User: Here are a HicB-like antitoxin domain-containing protein from Lactobacillales and a 93-residue minibinder.

Target: MVIYYAVFNFAEDGINVVFPDLDNAATFGENMHEALYMAKDLLAGWLINAEDEKEAFPVPSDHLSIPVAPEDLLIPIEIDLAFYRKKFNSKPIKKTLTIPSYLNDLGNEAKINFSATLTEALKEKLEV

Starting binder: VDWERLEEEFERVAEAIFEEGKREILAELERVPGRISPEQRRKMLRSYRRSFKILLFFFVLLLRQGGPISIPEFIRQARRLLRYYLRAIRRFR

The two are predicted to dock like this:
């Protein structure tokens, strides 16, 4: 588990997310839920890239060291780096499932990507 | 689907967007001469480059995991990233 503070800056078009300790690396979301999701992804991607290149991790600043504007939020972002390594190295597998035939028929007619639909549903249910 | 051709097109689009964004950042930096130190300029450009690299990494990851890549969504997110940097520079005006 690692933790780094992000600055959440509220703009008209959404929320900008900045990590001062990551050379002001930035991302964003349309709302708080997406901004938090993107913040975790950015932090994980940054640290995994540093680890793969044999670079030291930046030393995390405490909240007292990070200047924030009155309208900004300082939010601690905590991630499990081992989990994110598994997530980023994950490859598609085949899984045999049974679904009601009427959903199969309707899904085929609508040209639904069953694998993508299942993946999205699992991510939502597992909150990942 | 031809994943190799799709990935090549995606990377070509990303390179063009990055280079245009870099030019816009440099142009904006020239509008605030003396307000941003040479070191702060270098750090800002490095930050933009790495943030863009990580955004691209995640969209390529979606491709490799069997998800459809949305080039319009990548462009939208890359443009929002650029707007953040341009607004940050404009605060020095």
């Amino acid at each position: 588990m690692v933790i780094y503070y992000a600055v959440f800056n509220f703009a008209e078009d959404g929320i900008n997310v900045v990590f001062p300790d990551l050379d002001n690396a930035a991302t964003f979301g349309e709302n708080m839920h997406e901004a938090l999701y993107m913040a975790k992804d950015l932090l994980a991607g940054w640290l995994i890239n540093a680890e793969d290149e044999k670079e030291a991790f930046p030393v995390p600043s405490d909240h007292l060291s990070i200047p924030v504007a009155p309208e900004d939020l300082l939010i601690p972002i905590e991630i499990d780096l081992a989990f994110y390594r598994k997530k980023f190295n994950s490859k598609p597998i085949k899984k045999t499932l049974t679904i009601p035939s009427y959903l199969n028929d309707l899904g085929n007619e609508a040209k639904i990507n069953f694998s993508a639909t299942l993946t999205e549903a699992l991510k939502e249910k597992l909150e990942v | 689907v031809d994943w190799e051709r799709l990935e090549e097109e995606f990377e070509r689009v990303a390179e063009a967007i990055f280079e245009e964004g870099k030019r816009e950042i440099l142009a904006e930096l020239e509008r605030v001469p003396g307000r941003i130190s040479p070191e702060q300029r270098r750090k800002m450009l490095r930050s933009y480059r790495r943030s863009f690299k990580i955004l691209l990494f995640f969209f390529v990851l979606l491709l490799r995991q069997g998800g459809p890549i949305s080039i319009p969504e990548f462009i939208r997110q890359a443009r929002r990233l650029l707007r953040y940097y341009l607004r940050a520079i404009r605060r020095f005006r």

Where do they meet?

Reply: The binder's second helix lies against target Asp23, Leu42, Trp46 and Phe88, and its third covers the strands bearing Asn16, Ala26 and Phe28. All structures and binding outcomes here are computed predictions, not measurements.

User: Binder Arg80 touches target Asp13 and Phe28, and Leu81 touches Ala26. Does R80K/L81D impair predicted binding?

Reply: No, it is left about intact. Neither new residue keeps a steady contact, but the pose shifts and contacts form elsewhere, perhaps compensating. The starting design remains the baseline.

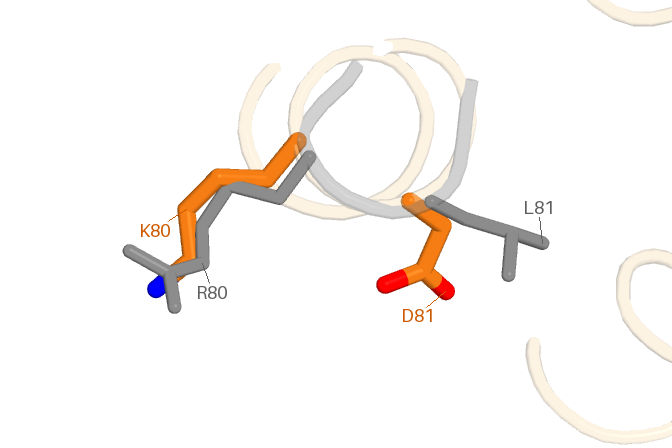
R80K/L81D, with no target residue near enough to draw; in close-ups, old side chains are gray, new ones orange and target residues blue. Dashes in these pictures mark polar contacts in a single prediction; only those that persist from model to model count as bonds in the text.

User: Binder Ile54 rests on target Leu42, Gly45 and Trp46, while Gln65 hydrogen-bonds to Lys87's backbone. Is I54F/Q65H a downgrade from the baseline?

Reply: Yes, a predicted downgrade, with no reliable pose. Phenylalanine may crowd that patch, though either substitution could be responsible.

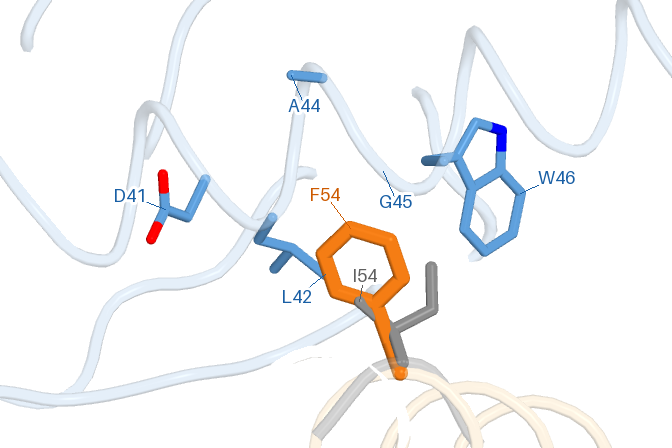
I54F laid onto the earlier pose, beside target Leu42, Gly45 and Trp46.

User: Binder Arg83 forms a salt bridge with target Asp13, and Arg87 grazes Ala11. Could R83K/R87Y give a tighter hold?

Reply: No, a looser hold is expected, and the placement becomes uncertain. Lysine keeps the charge, so arginine's reach may matter, or the tyrosine may fit poorly.

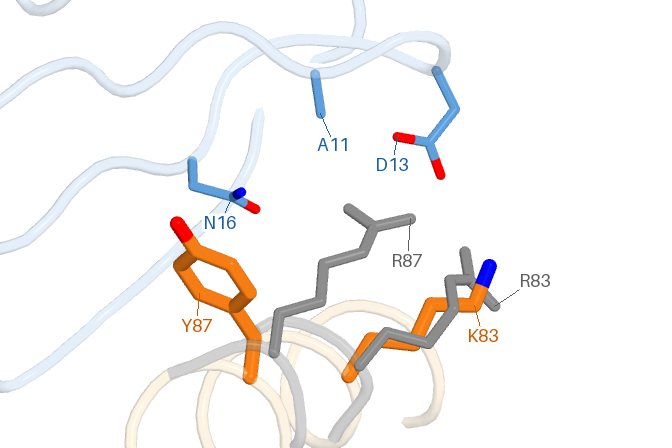
R83K/R87Y near target Ala11, Asp13 and Asn16.

User: Binder Leu81 sits on target Ala26. Before I order L81F, does it hurt binding?

Reply: Yes, predicted binding suffers, and no dependable pose emerges. A rigid ring is probably too bulky against this strand.

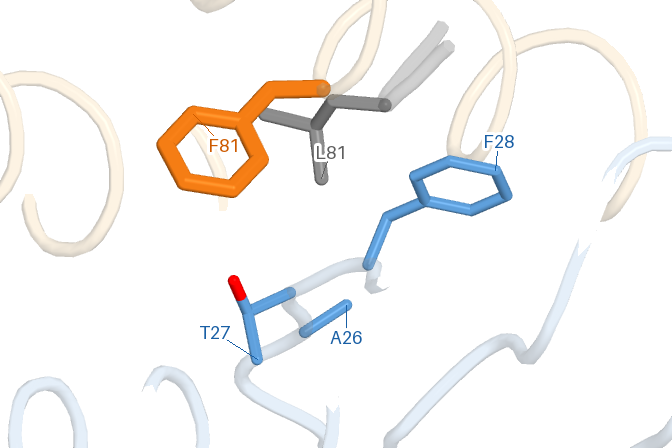
L81F beside target Ala26, Thr27 and Phe28.

User: Binder Arg46 pairs with target Asp23. Which way does R46F move binding?

Reply: Neither way, in the prediction. Phenylalanine still lies against Asp23, suggesting the salt bridge is dispensable. The baseline stands.

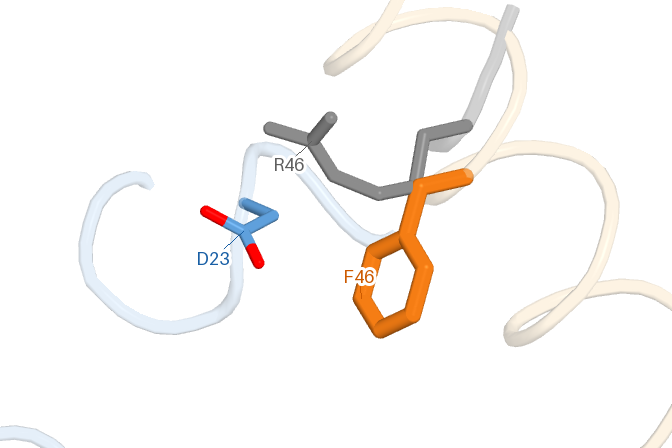
R46F beside target Asp23.

User: Binder Gln65 hydrogen-bonds to the backbone of target Lys87. Is Q65E a stronger binder than the baseline?

Reply: Yes, it is predicted to be far stronger, and becomes the baseline. Glu65 rests on target Thr119 and forms a salt bridge with Lys123, while binder Arg64 and Gly66 reach target Pro92 and Asn113. The negative charge likely anchors this end of the helix to an additional patch.

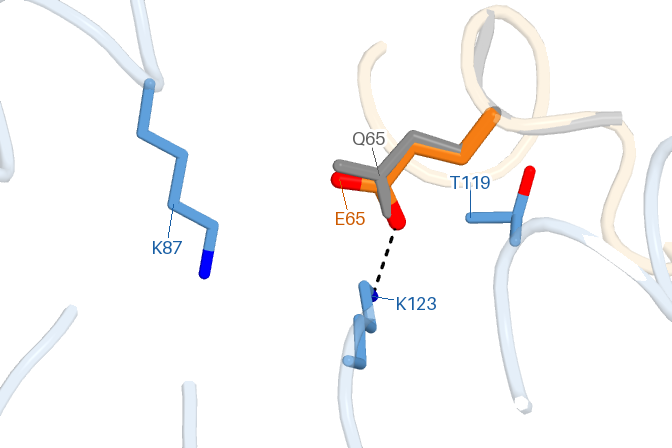
Q65E with target Lys87, Thr119 and Lys123, the old binder laid onto the new pose.

User: Binder Phe58 now contacts target Tyr37 and Met38; Tyr84 covers Val18 and Ala26 and bonds to Asn24's backbone. Does F58L/Y84Q impair binding?

Reply: No, modelled binding holds level, so the baseline stays. Leu58 meets target Asp41 and Phe88, while Gln84 touches Asn16 and bonds to the Val17 and Thr27 backbones. These contacts may replace what the rings provided.

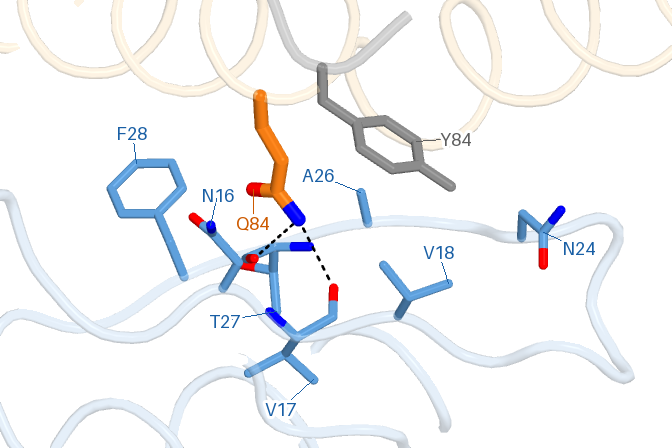
Y84Q among target Asn16, Val17, Ala26 and Thr27.

User: Binder Leu61 leans on target Phe88, and Glu73 sits near the like-charged Glu30. Should L61Y/E73F count as a downgrade?

Reply: Yes, a large predicted downgrade. Tyr61 contacts target Lys87 instead, and Phe73 hardly reaches Glu30. Losing the Phe88 contact may outweigh any relief from repulsion, but the two effects aren't separated.

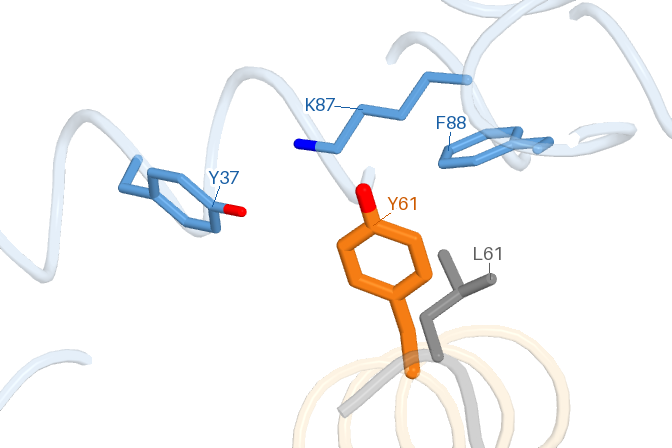
L61Y near target Tyr37, Lys87 and Phe88.

User: Binder Phe58 lies against target Tyr37 and Met38, and loop residue Gly67 just brushes Ala116. Could F58H/G67Q tighten the hold?

Reply: Yes, a tighter hold is predicted, and both enter the baseline. His58 keeps the same partners, while Gln67 hydrogen-bonds to target Glu120. That bond may help, as may a more polar ring near target Asp41; neither earns the credit alone.

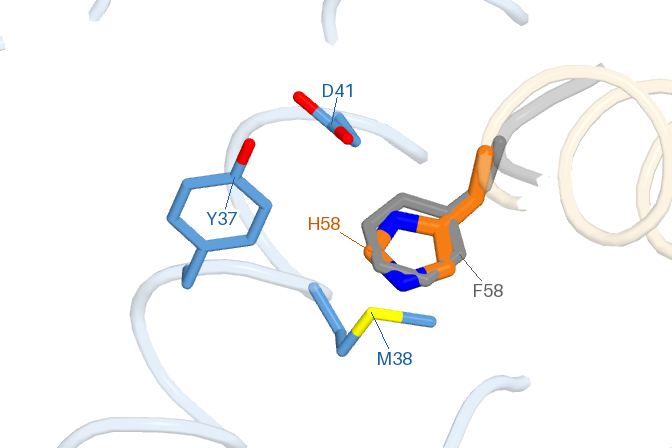
F58H beside target Tyr37, Met38 and Asp41.

User: Binder Lys53 hydrogen-bonds to target Asn49, and His58 touches Tyr37 and Met38. Before ordering K53Y/H58M, should I expect it to hurt?

Reply: Yes, computed binding suffers. Tyr53 finds no lasting partner, Met58 shifts toward target Asp41 and Leu42, and binder Arg49 loses its salt bridge to Glu53. The lost polar contacts may contribute, though the methionine could too.

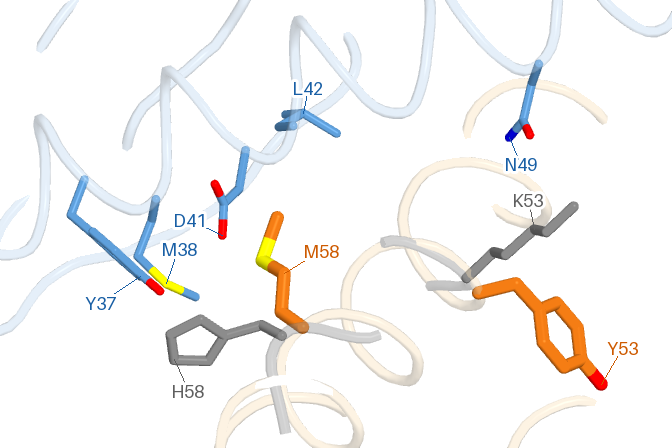
K53Y/H58M with target Tyr37, Met38, Asp41, Leu42 and Asn49.

User: Binder Arg64 bonds to target Ser90's backbone and touches Pro92, near the like-charged Lys91. Tyr84 contacts Val18, Asn24 and Ala26. Which direction does R64A/Y84F take binding?

Reply: Downward, in the prediction. Both residues keep their packing partners but lose their hydrogen bonds, and binder Leu61 leaves target Phe88. Any of these losses could matter.

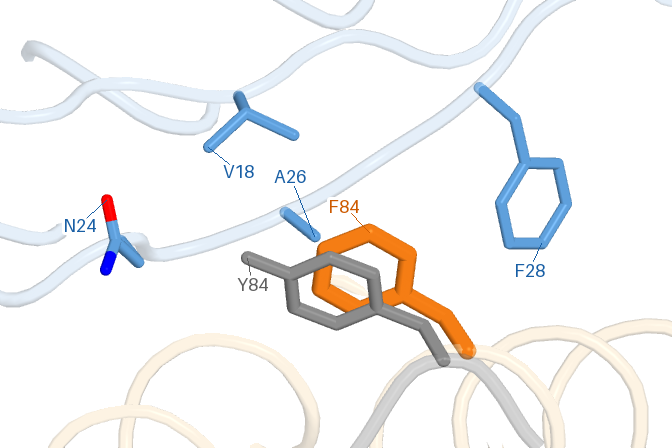
Y84F with target Val18, Asn24, Ala26 and Phe28.

User: Binder Gln67 bonds to target Glu120, and Tyr84 spans Val18, Asn24 and Ala26. Is Q67E/Y84I stronger than the baseline?

Reply: No, it is predicted to be equivalent and isn't kept. Glu67 faces the like-charged Glu120, while Ile84 settles on target Asn16, Ala26 and Phe28. Repulsion and new packing might cancel.

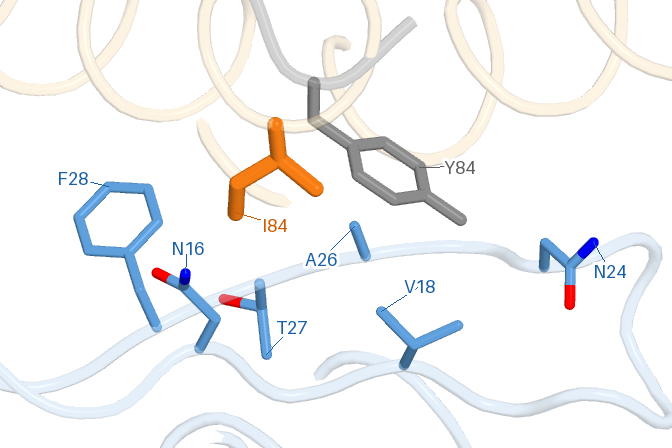
Y84I among target Asn16, Ala26 and Phe28.

User: Binder Arg64 contacts target Ser90 and Pro92, and Glu65 contacts Thr119 and Lys123. Does R64M/E65M impair binding?

Reply: Yes, predicted binding is impaired. The methionines still touch Pro92 and Thr119, but the hydrogen bond and salt bridge vanish, and binder Leu61 again leaves target Phe88. Packing alone seems insufficient here.

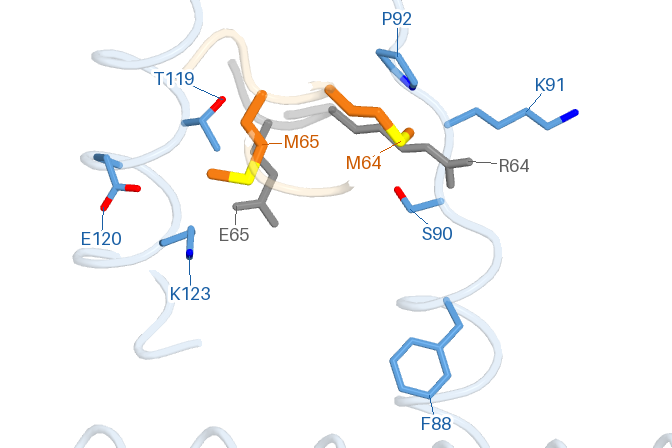
R64M/E65M near target Ser90, Pro92, Thr119 and Lys123.

User: Binder Lys43 touches target Asp23, and Leu81 rests on Ala26 and Phe28. Would K43R/L81Q be a downgrade?

Reply: Yes, a steep one in the prediction. Arg43 gains a salt bridge to Asp23 and Gln81 bonds to Ala26's backbone, but binder Ser51 and Arg80 lose hydrogen bonds to the target backbone. Glutamine may disrupt this patch, although aspartate at 81 was tolerated alongside R80K in a shifted pose.

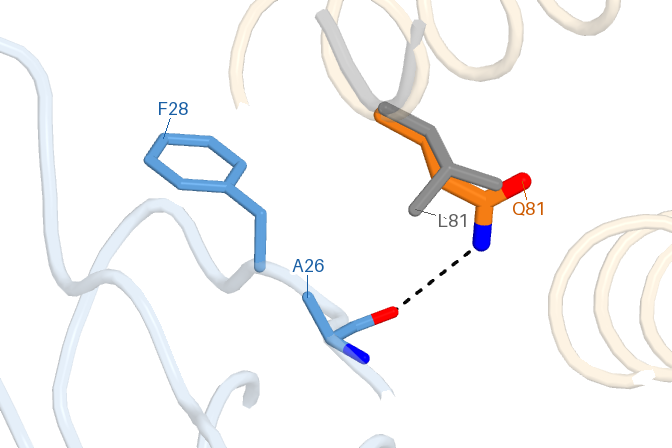
L81Q beside target Ala26 and Phe28.

User: Binder Arg49 pairs with target Glu53; Arg50 pairs with Glu53 and Glu55 and lies on Trp46, Asn49 and Ala50. Could R49K/R50M tighten the hold?

Reply: No, the expected hold stays similar, and the baseline is unchanged. Lys49 has no stable contact, while Met50 stays on Trp46 and Asn49. Those salt bridges apparently add little.

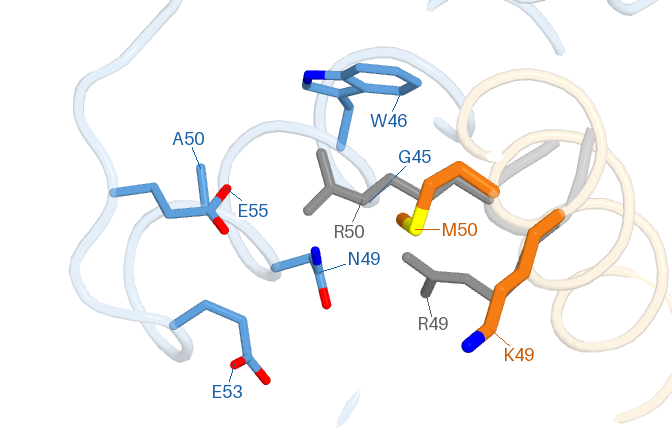
R49K/R50M near target Trp46, Asn49, Glu53 and Glu55.

User: Binder Gln67 bonds to target Glu120, and Tyr84 meets Val18, Asn24 and Ala26. If I order Q67R/Y84M, does binding suffer?

Reply: No, it is essentially neutral in the prediction and isn't adopted. Arg67 forms no persistent contact despite its complementary charge, and Met84 lies on target Asn16 and Ala26. The Glu120 bond seems optional.

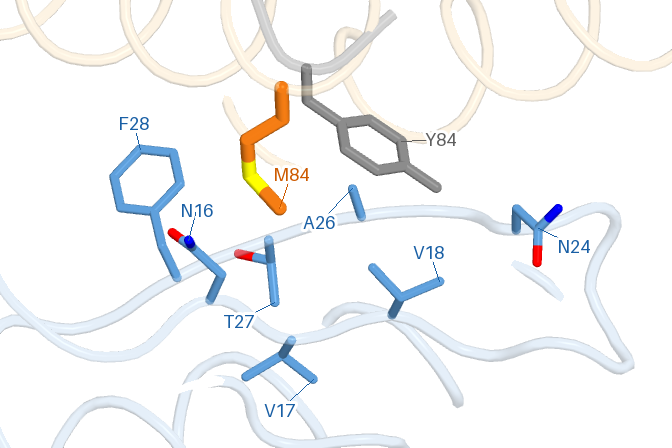
Y84M among target Asn16, Val18 and Ala26.

User: Binder Arg50 lies on target Trp46 and pairs with Glu53 and Glu55, while Tyr84 bonds to Asn24's backbone. Which way does R50Q/Y84F move binding?

Reply: No change is predicted, so the baseline stays. Gln50 keeps only Trp46, and Phe84 covers target Val18 and Ala26. The tyrosine hydroxyl looks expendable, which points toward R64A as the cause of the earlier R64A/Y84F decline.

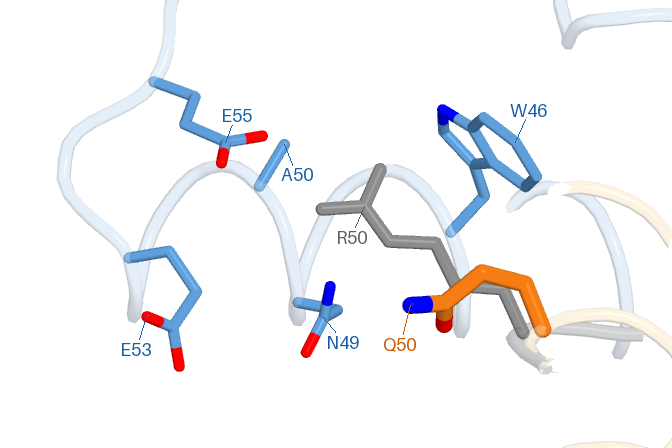
R50Q near target Trp46, Glu53 and Glu55.

User: Binder Leu61 touches target Lys87 and Phe88, and Tyr84 touches Val18, Asn24 and Ala26. Is L61R/Y84I stronger than the baseline?

Reply: Yes, it is predicted to be stronger, and both are kept. Arg61 retains Phe88 and adds a salt bridge to target Asp41, while Ile84 rests on Asn16, Ala26 and Phe28. Arginine's long stem and charged tip plausibly suit an aromatic beside an acid, though isoleucine may share the credit.

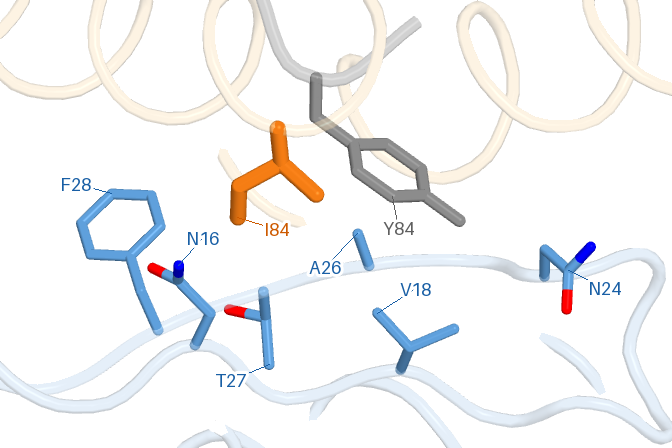
Y84I with target Asn16, Val18, Ala26 and Phe28.

User: Which design is best overall?

Reply: The one carrying F58H/L61R/Q65E/G67Q/Y84I. It has a confidently modelled interface and is predicted to bind far better than the start.

Its sequence: VDWERLEEEFERVAEAIFEEGKREILAELERVPGRISPEQRRKMLRSYRRSFKILLFHFVRLLREGQPISIPEFIRQARRLLRIYLRAIRRFR

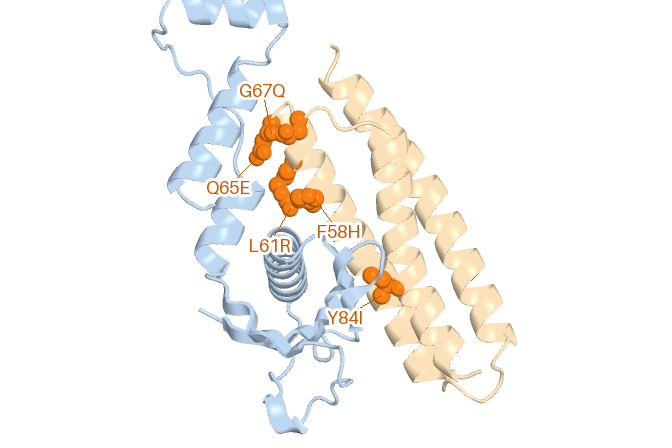
The final complex, with the target pale blue, the binder pale orange and side chains that differ from the start as orange spheres.

User: What does this target want from a binder?

Reply: The predictions most clearly favor glutamate at binder position 65, facing target Lys123. They also favor arginine at 61, spanning target Asp41 and Phe88, and keeping Arg64. His58 by target Met38 and Gln67 help as a pair, though the Gln67 bond doesn't persist in the final model.

For packing, they favor Ile54 against target Leu42 and Trp46, and Leu81 and Ile84 over the Ala26 strand, with binder Arg80 and Arg83 near target Asp13. Binder positions 46, 49, 50 and 84 tolerate varied side chains.

The clearest thing to avoid is phenylalanine at 81. Aromatics at 54 or 61, glutamine at 81, lysine at 83 and nonpolar residues at 53, 64 or 65 also look risky, though that evidence comes only from paired substitutions.